A minibinder against a gamma-glutamylcyclotransferase family protein

The binder covers two neighbouring features of its target, a gamma-glutamylcyclotransferase family protein from Pseudomonadota: a largely hydrophobic patch between helices, and a pocket lined by loop backbone and tyrosines. All structures and binding effects described here are computed, not measured.

Target: MAHLTHDILECPRVAVYGTLKQGHRNHHWMENAHLLGQDRLTTLSLYDLGPYPGAKALPSQGVSVEVYVINAEQLAFLDQLEGYAAAAPSEGLYNRAIFPTRHGKAWCYLYNPEVNERMKIETGEW

Starting binder: MTEEEKKFLEELEELRKEFNIPEKTFKPFAKMIMMLLRKRGKTEEAREELIKIFREYLEEGEKPAN

Predicted structure:
Amino acid sequence: MAHLTHDILECPRVAVYGTLKQGHRNHHWMENAHLLGQDRLTTLSLYDLGPYPGAKALPSQGVSVEVYVINAEQLAFLDQLEGYAAAAPSEGLYNRAIFPTRHGKAWCYLYNPEVNERMKIETGEW
Amino acid sequence: MTEEEKKFLEELEELRKEFNIPEKTFKPFAKMIMMLLRKRGKTEEAREELIKIFREYLEEGEKPAN
């Protein structure tokens, strides 16, 4: 779709913080993406949702991420996987926004539903 | 399109039908799975592993990964 092409032209990278990371259950979905490296983002806070985590765009002591180069088809897949609703981004399961990383700016998925501070992962590591 | 790829697409279509997934919803997954097949090589083992991965995802209720 045209919006995916625009999004990739704006930012061809994704930063992941949960089950897509190396050594985690869903990493196989990232096999065709190029790993640039790791970073720690103090512009995100991380929450334990049970079987998977979620991030909010709030300050923290740092959230450990892996940054990948992706193309429009891979972004389309990730949007579907994360329940991102491009026509109504705040109504999907996750939204996404661009954050700076040491490997360039990257899309990060942001959990839309409410969280509470009991769920916070202070280590920033899933 | 090679014979291995055609066989694989048929296997993916059978999964779509089994889980009653609309074509629009299925298309991004089919493209990703095909890219993974091309990356891993078009062996029977790669096809079987990728079908298993996708089936497990569908059976678990399409949970996010992030």

The binder's second and third helices lie over target Trp29, Phe77 and Leu81, while its tail, Pro64 to Asn66, reaches the pocket around target Gly18, Thr19 and Glu82. Each mutant is compared with the parent, the best design so far.

Mutating Phe29 to Leu, Met32 to His and Asn66 to His gives a large predicted loss. In the parent, the first two rest on target Phe77, and Asn66 hydrogen-bonds in the pocket. The mutant cannot be placed reliably, so either region could be responsible.

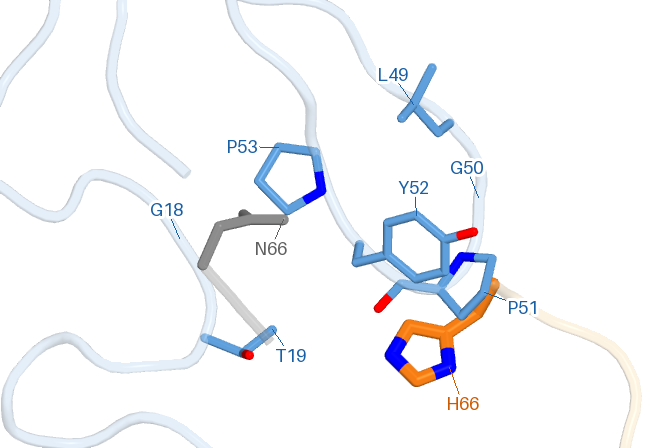
Asn66 (gray) to His (orange), laid onto the parent's pose, near target Gly18, Thr19 and Tyr52 (blue). Dashes in these pictures mark polar contacts in a single prediction; the description keeps to bonds found in a majority of the models.

With Glu60 to Asp and Asn66 to Arg, predicted affinity is much lower, and the binding mode is uncertain. Aspartate may be too short to keep the salt bridge to target Arg25, and arginine too long for the pocket.

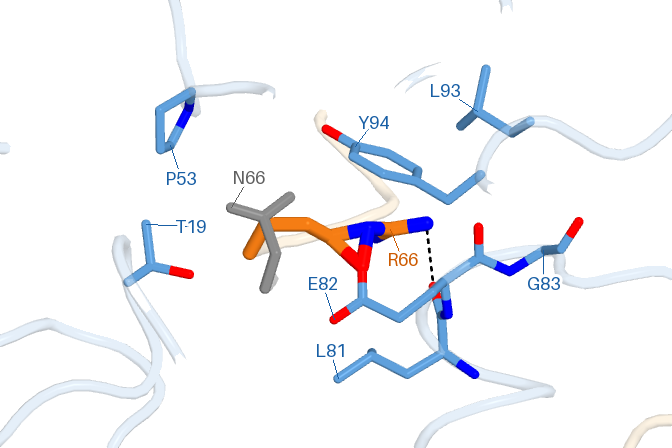
Asn66 to Arg, near target Thr19, Glu82 and Tyr94.

Phe29 to Ser with Leu36 to Met brings a large predicted gain and becomes the parent. Ser29 keeps target Phe77 but gives up Gln80. Where Leu36 touched target Trp29 and Asn32, Met36 spans His28, Trp29 and Glu31, and binder Met35 and Lys39 now engage target Asn32. The flexible methionine may seat this end of the helix better, though neither mutation is tested alone.

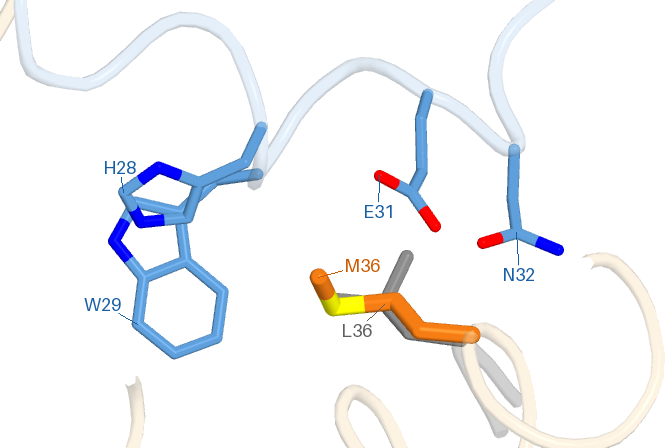
Leu36 to Met, with target His28, Trp29, Glu31 and Asn32.

Lys31 to Asp, Met32 to Ser and Pro64 to Trp are expected to hurt badly. No dependable pose emerges. Plausibly, aspartate repels target Glu73, the lysine's salt-bridge partner, serine uncovers target Trp29 and Phe77, and tryptophan overfills the proline's place against target Tyr52 and Tyr94.

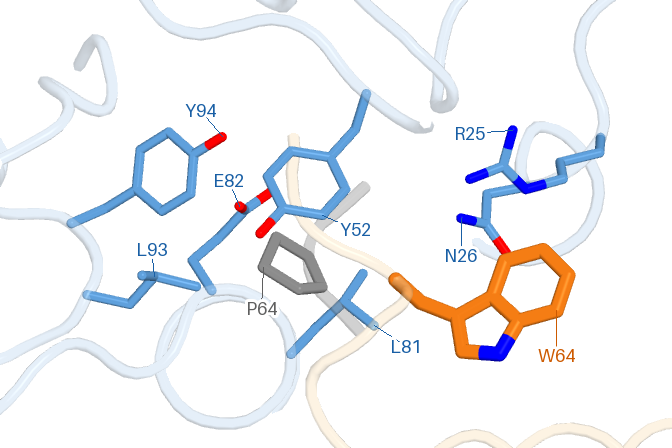
Pro64 to Trp, near target Tyr52, Leu93 and Tyr94.

After Ser29 to Phe, Met36 to Leu and Ile53 to Leu, predicted affinity decreases sharply. Phe29 adds target Gln80 and Leu81, but Leu36 loses target His28 and Leu53 loses target Trp29. Poorer packing by the leucines seems to outweigh whatever the ring adds.

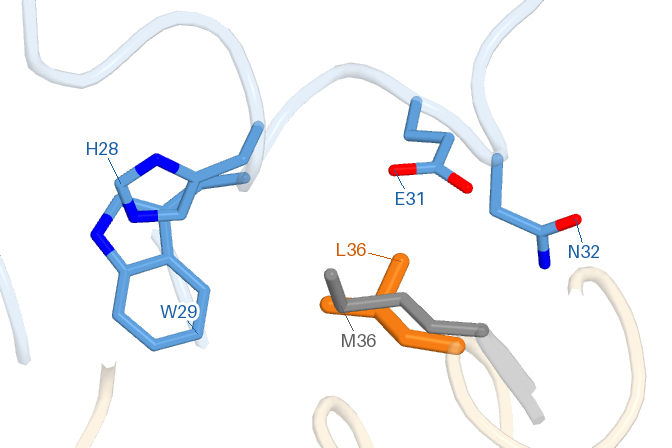
Met36 to Leu, with target His28, Trp29 and Glu31.

Lys24 to Glu, Ser29 to Phe and Asn66 to Met yield a predicted gain and are carried forward. Position 24 makes no lasting contact either way. Phe29 again extends from target Phe77 to Gln80 and Leu81, now with Met36 in place. Met66 trades side-chain hydrogen bonds for packing that reaches target Val16 and Tyr109, keeping backbone bonds to Gly18 and Glu82. Extra hydrophobic burial at either site could explain it.

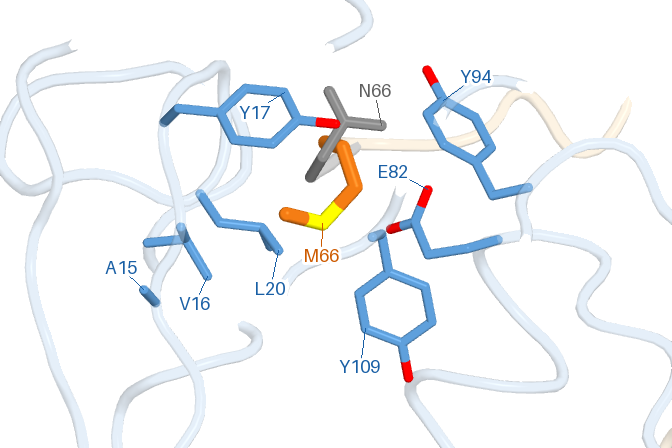
Asn66 to Met, among target Val16, Tyr17, Tyr94 and Tyr109.

Changing Pro28 to Ala, Met32 to Leu and Met66 to Asn produces a large predicted loss. Ala28 leaves target Ala76, Leu32 keeps target Trp29 and Phe77 but misses Gln74, and Asn66 no longer reaches target Val16 or Tyr109. Packing thins at every mutated site, leaving the cause open.

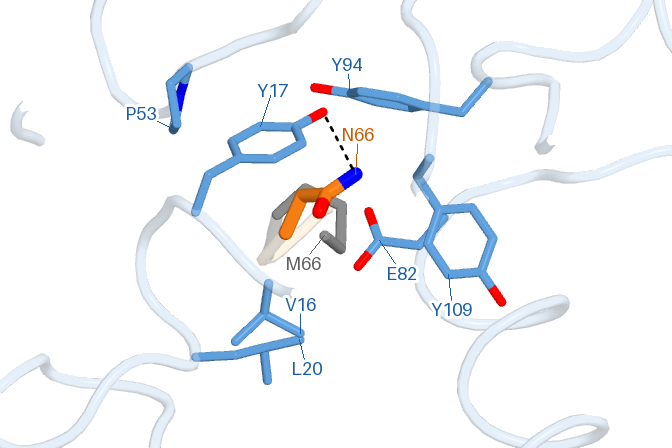
Met66 to Asn, with target Val16, Tyr17, Glu82 and Tyr109.

For Thr25 to Lys, Met32 to Leu and Met66 to Asn, predicted affinity is also far lower. Lys25 replaces packing against target Gln80 with a backbone hydrogen bond, and Asn66 bonds to target Pro53, Glu82 and Tyr94. Leu32 again misses target Gln74, perhaps because a branched chain lacks methionine's reach.

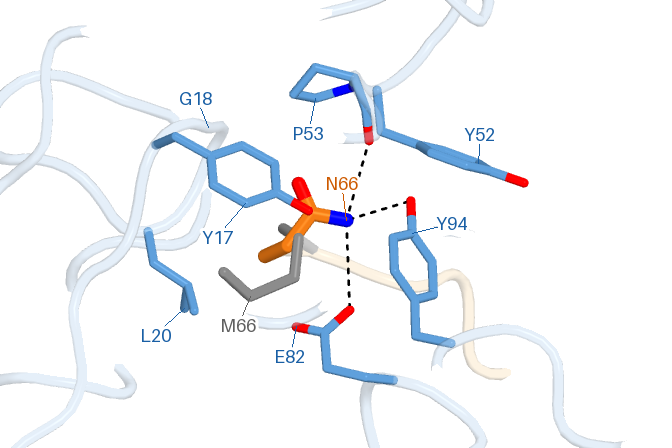
Met66 to Asn, with target Gly18, Pro53, Glu82 and Tyr94.

Pro64 to Leu with Met66 to Trp is expected to hurt greatly. Leu64 abandons the proline's contacts, Trp66 merely grazes target Gln80, and Ala65 loses its backbone pairing with target Thr19. The tail has left the pocket, probably through added bulk or lost rigidity.

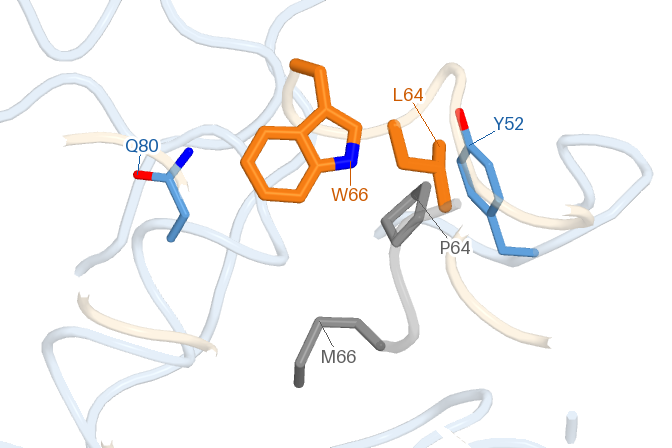
Met66 to Trp and Pro64 to Leu, with the parent laid onto the new pose, near target Tyr52 and Gln80.

Phe29 to Leu, Met36 to Leu and Met66 to Asn lower predicted affinity steeply. Asn66 is well hydrogen-bonded in the pocket, but Leu29 falls short of target Leu81, and Leu36 retains only target Trp29. Reduced coverage of the helical patch is the likelier cause.

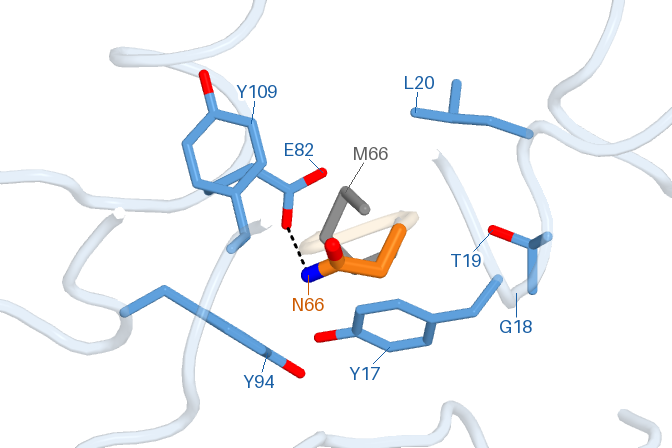
Met66 to Asn, among target Tyr17, Gly18, Glu82 and Tyr94.

Met35 to Ser and Met36 to Gln incur a large predicted loss. Ser35 hydrogen-bonds to target Asn32 but stops packing against it and Gln74. Gln36 bonds to the backbone of target His28 but leaves Trp29. The new polar contacts apparently cannot repay the lost nonpolar ones.

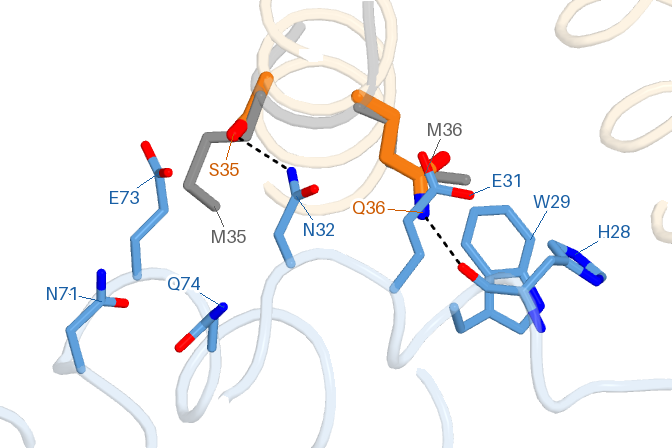
Met36 to Gln and Met35 to Ser, near target His28, Trp29, Asn32 and Gln74.

With Pro64 to Tyr, Ala65 to Ile and Met66 to Phe, predicted affinity decreases greatly. The tail's backbone bonds to target Gly18, Thr19 and Glu82 disappear, and Tyr64 lies against target Arg25 and Tyr52, away from Leu93 and Tyr94. The larger side chains seem to keep the backbone out of the pocket.

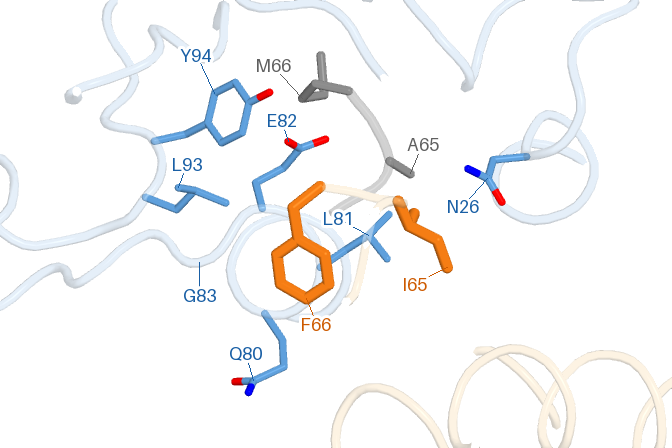
Met66 to Phe and Ala65 to Ile, with the parent laid onto the new pose, near target Leu81 and Glu82.

Arg40 to His and Tyr57 to Leu are expected to hurt severely. The parent uses these positions for a salt bridge to target Glu31 and for contact with target Leu81. Both replacements may be too short, but the complex is too uncertain to tell.

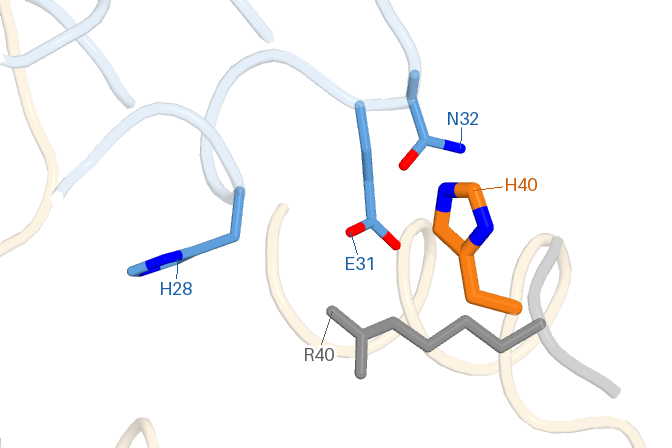
Arg40 to His, laid onto the parent's pose, near target His28, Glu31 and Asn32.

Phe29 to Met, Lys63 to Leu and Ala65 to Pro give much lower predicted affinity. Leu63 picks up target Tyr52, but Met29 loses target Leu81. Pro65 stays in the pocket without alanine's backbone bond to target Glu82, presumably because proline has no amide hydrogen to donate.

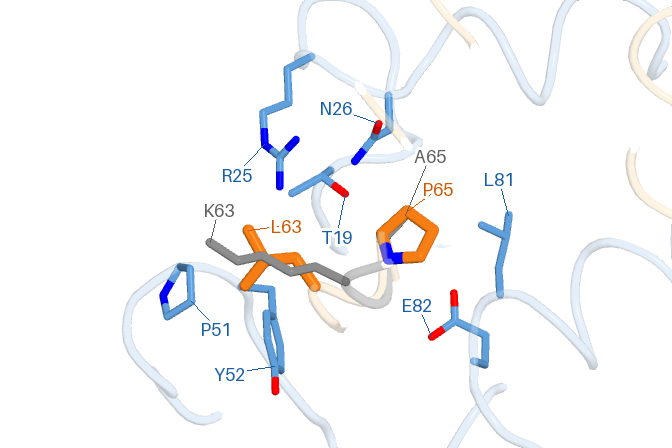
Ala65 to Pro and Lys63 to Leu, near target Thr19, Tyr52 and Glu82.

With Thr25 to Lys, Pro28 to Ala and Met66 to Asn, predicted affinity increases, making this the parent. Lys25 and Ala28 stay against target Gln80, and Asn66 exchanges some packing for side-chain hydrogen bonds to target Glu82 and Tyr94. Phe29 also gains target Trp29. Each mutation appeared earlier in a losing mutant containing Leu32, which suggests that replacing Met32 was the trouble there.

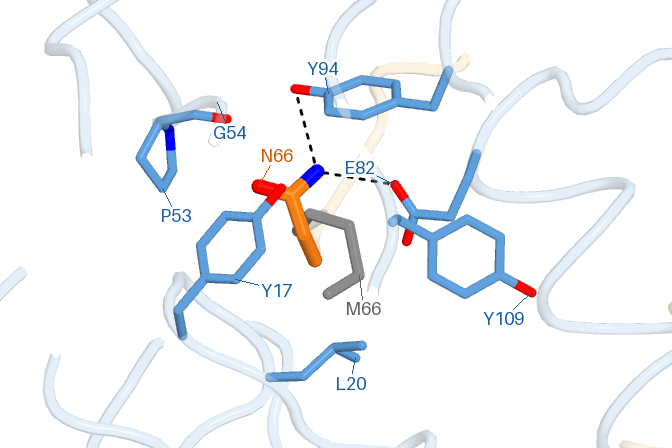
Met66 to Asn, with target Tyr17, Glu82 and Tyr94.

Glu24 to Arg, Ile33 to Tyr and Lys63 to Met leave predicted affinity about level, so the parent stays. Arg24 settles against target Gln80, and Met63 keeps the lysine's contacts with target Pro51 and Tyr52. Tyr33 adds a hydrogen bond to target Trp29 while Met32 loses that ring, possibly an even trade.

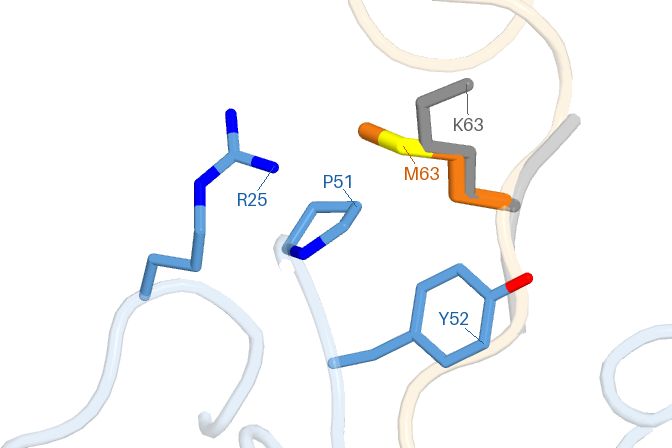
Lys63 to Met, near target Arg25, Pro51 and Tyr52.

Ile33 to Val with Tyr57 to Met causes a large predicted loss. Val33 still touches target Trp29, but Met57 shifts from target Leu81 to Trp29 and Phe77, and binder Phe29 loses target Trp29 and Leu81. The tyrosine may help organize this hydrophobic cluster.

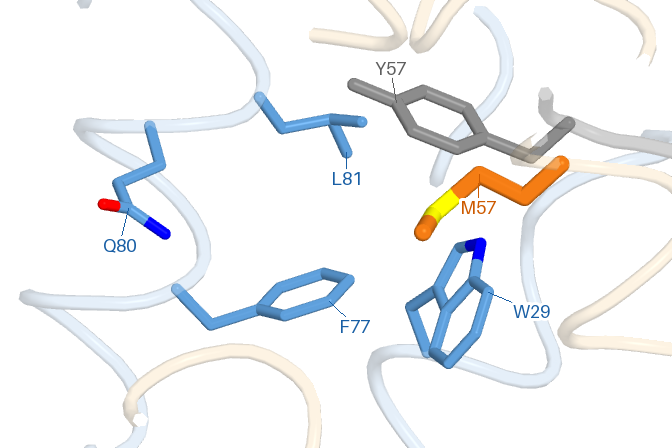
Tyr57 to Met, among target Trp29, Phe77 and Leu81.

Ile53 to Val and Asn66 to Asp make little predicted difference and are not kept. Val53 preserves contact with target His28 and Trp29. Asp66 hydrogen-bonds to the target backbone from Tyr17 to Leu20, a benefit perhaps offset by the like charge of target Glu82 and the loss of Glu60's salt bridge to target Arg25.

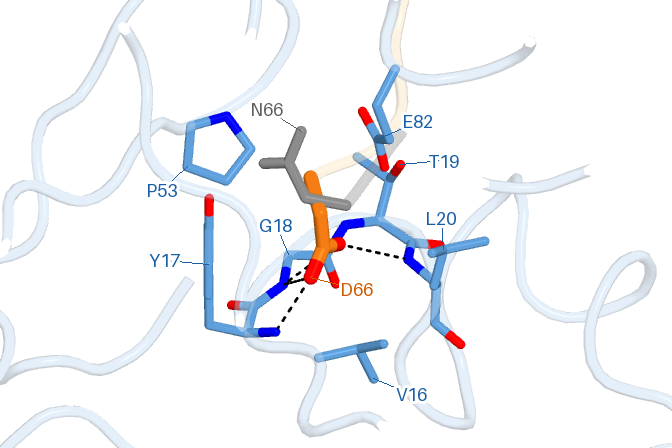
Asn66 to Asp, with target Tyr17, Gly18, Thr19, Leu20 and Glu82.

The best design overall carries Lys24 to Glu, Thr25 to Lys, Pro28 to Ala and Leu36 to Met. Its interface is modelled with confidence, and its predicted affinity is far higher than the starting binder's.

Final binder: MTEEEKKFLEELEELRKEFNIPEEKFKAFAKMIMMMLRKRGKTEEAREELIKIFREYLEEGEKPAN

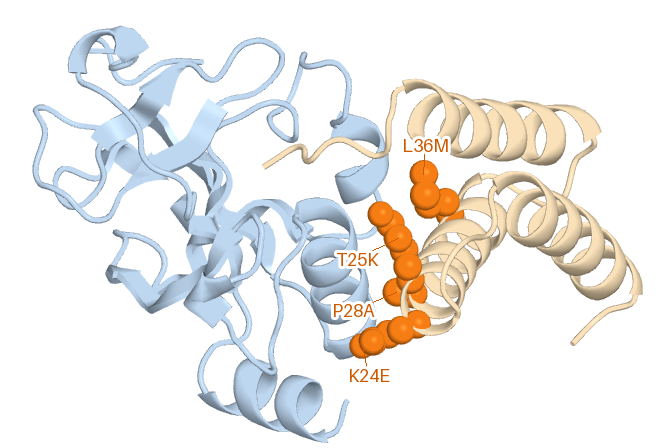
The final complex, with the target pale blue, the binder pale orange and side chains that differ from the start as orange spheres.

On the helical patch, the predictions favor long or aromatic hydrophobic side chains, although grouped mutations make each assignment an inference. Methionine suits binder positions 32 and 36, around target Trp29, better than leucine or polar residues. Phe29 and Tyr57 cover target Leu81, though Ser29 also appears in a predicted gain, and isoleucine or valine suits position 53. At the rim, the favored design keeps Lys31 against target Glu73 and Arg40 paired with target Glu31.

In the pocket, the predictions favor a compact tail whose backbone can bond to target Gly18, Thr19 and Glu82: Pro64, Ala65 with its free amide hydrogen, and Asn, Asp or Met at 66. They argue against bulky replacements at 64 and 65, proline at 65, and rings or arginine at 66.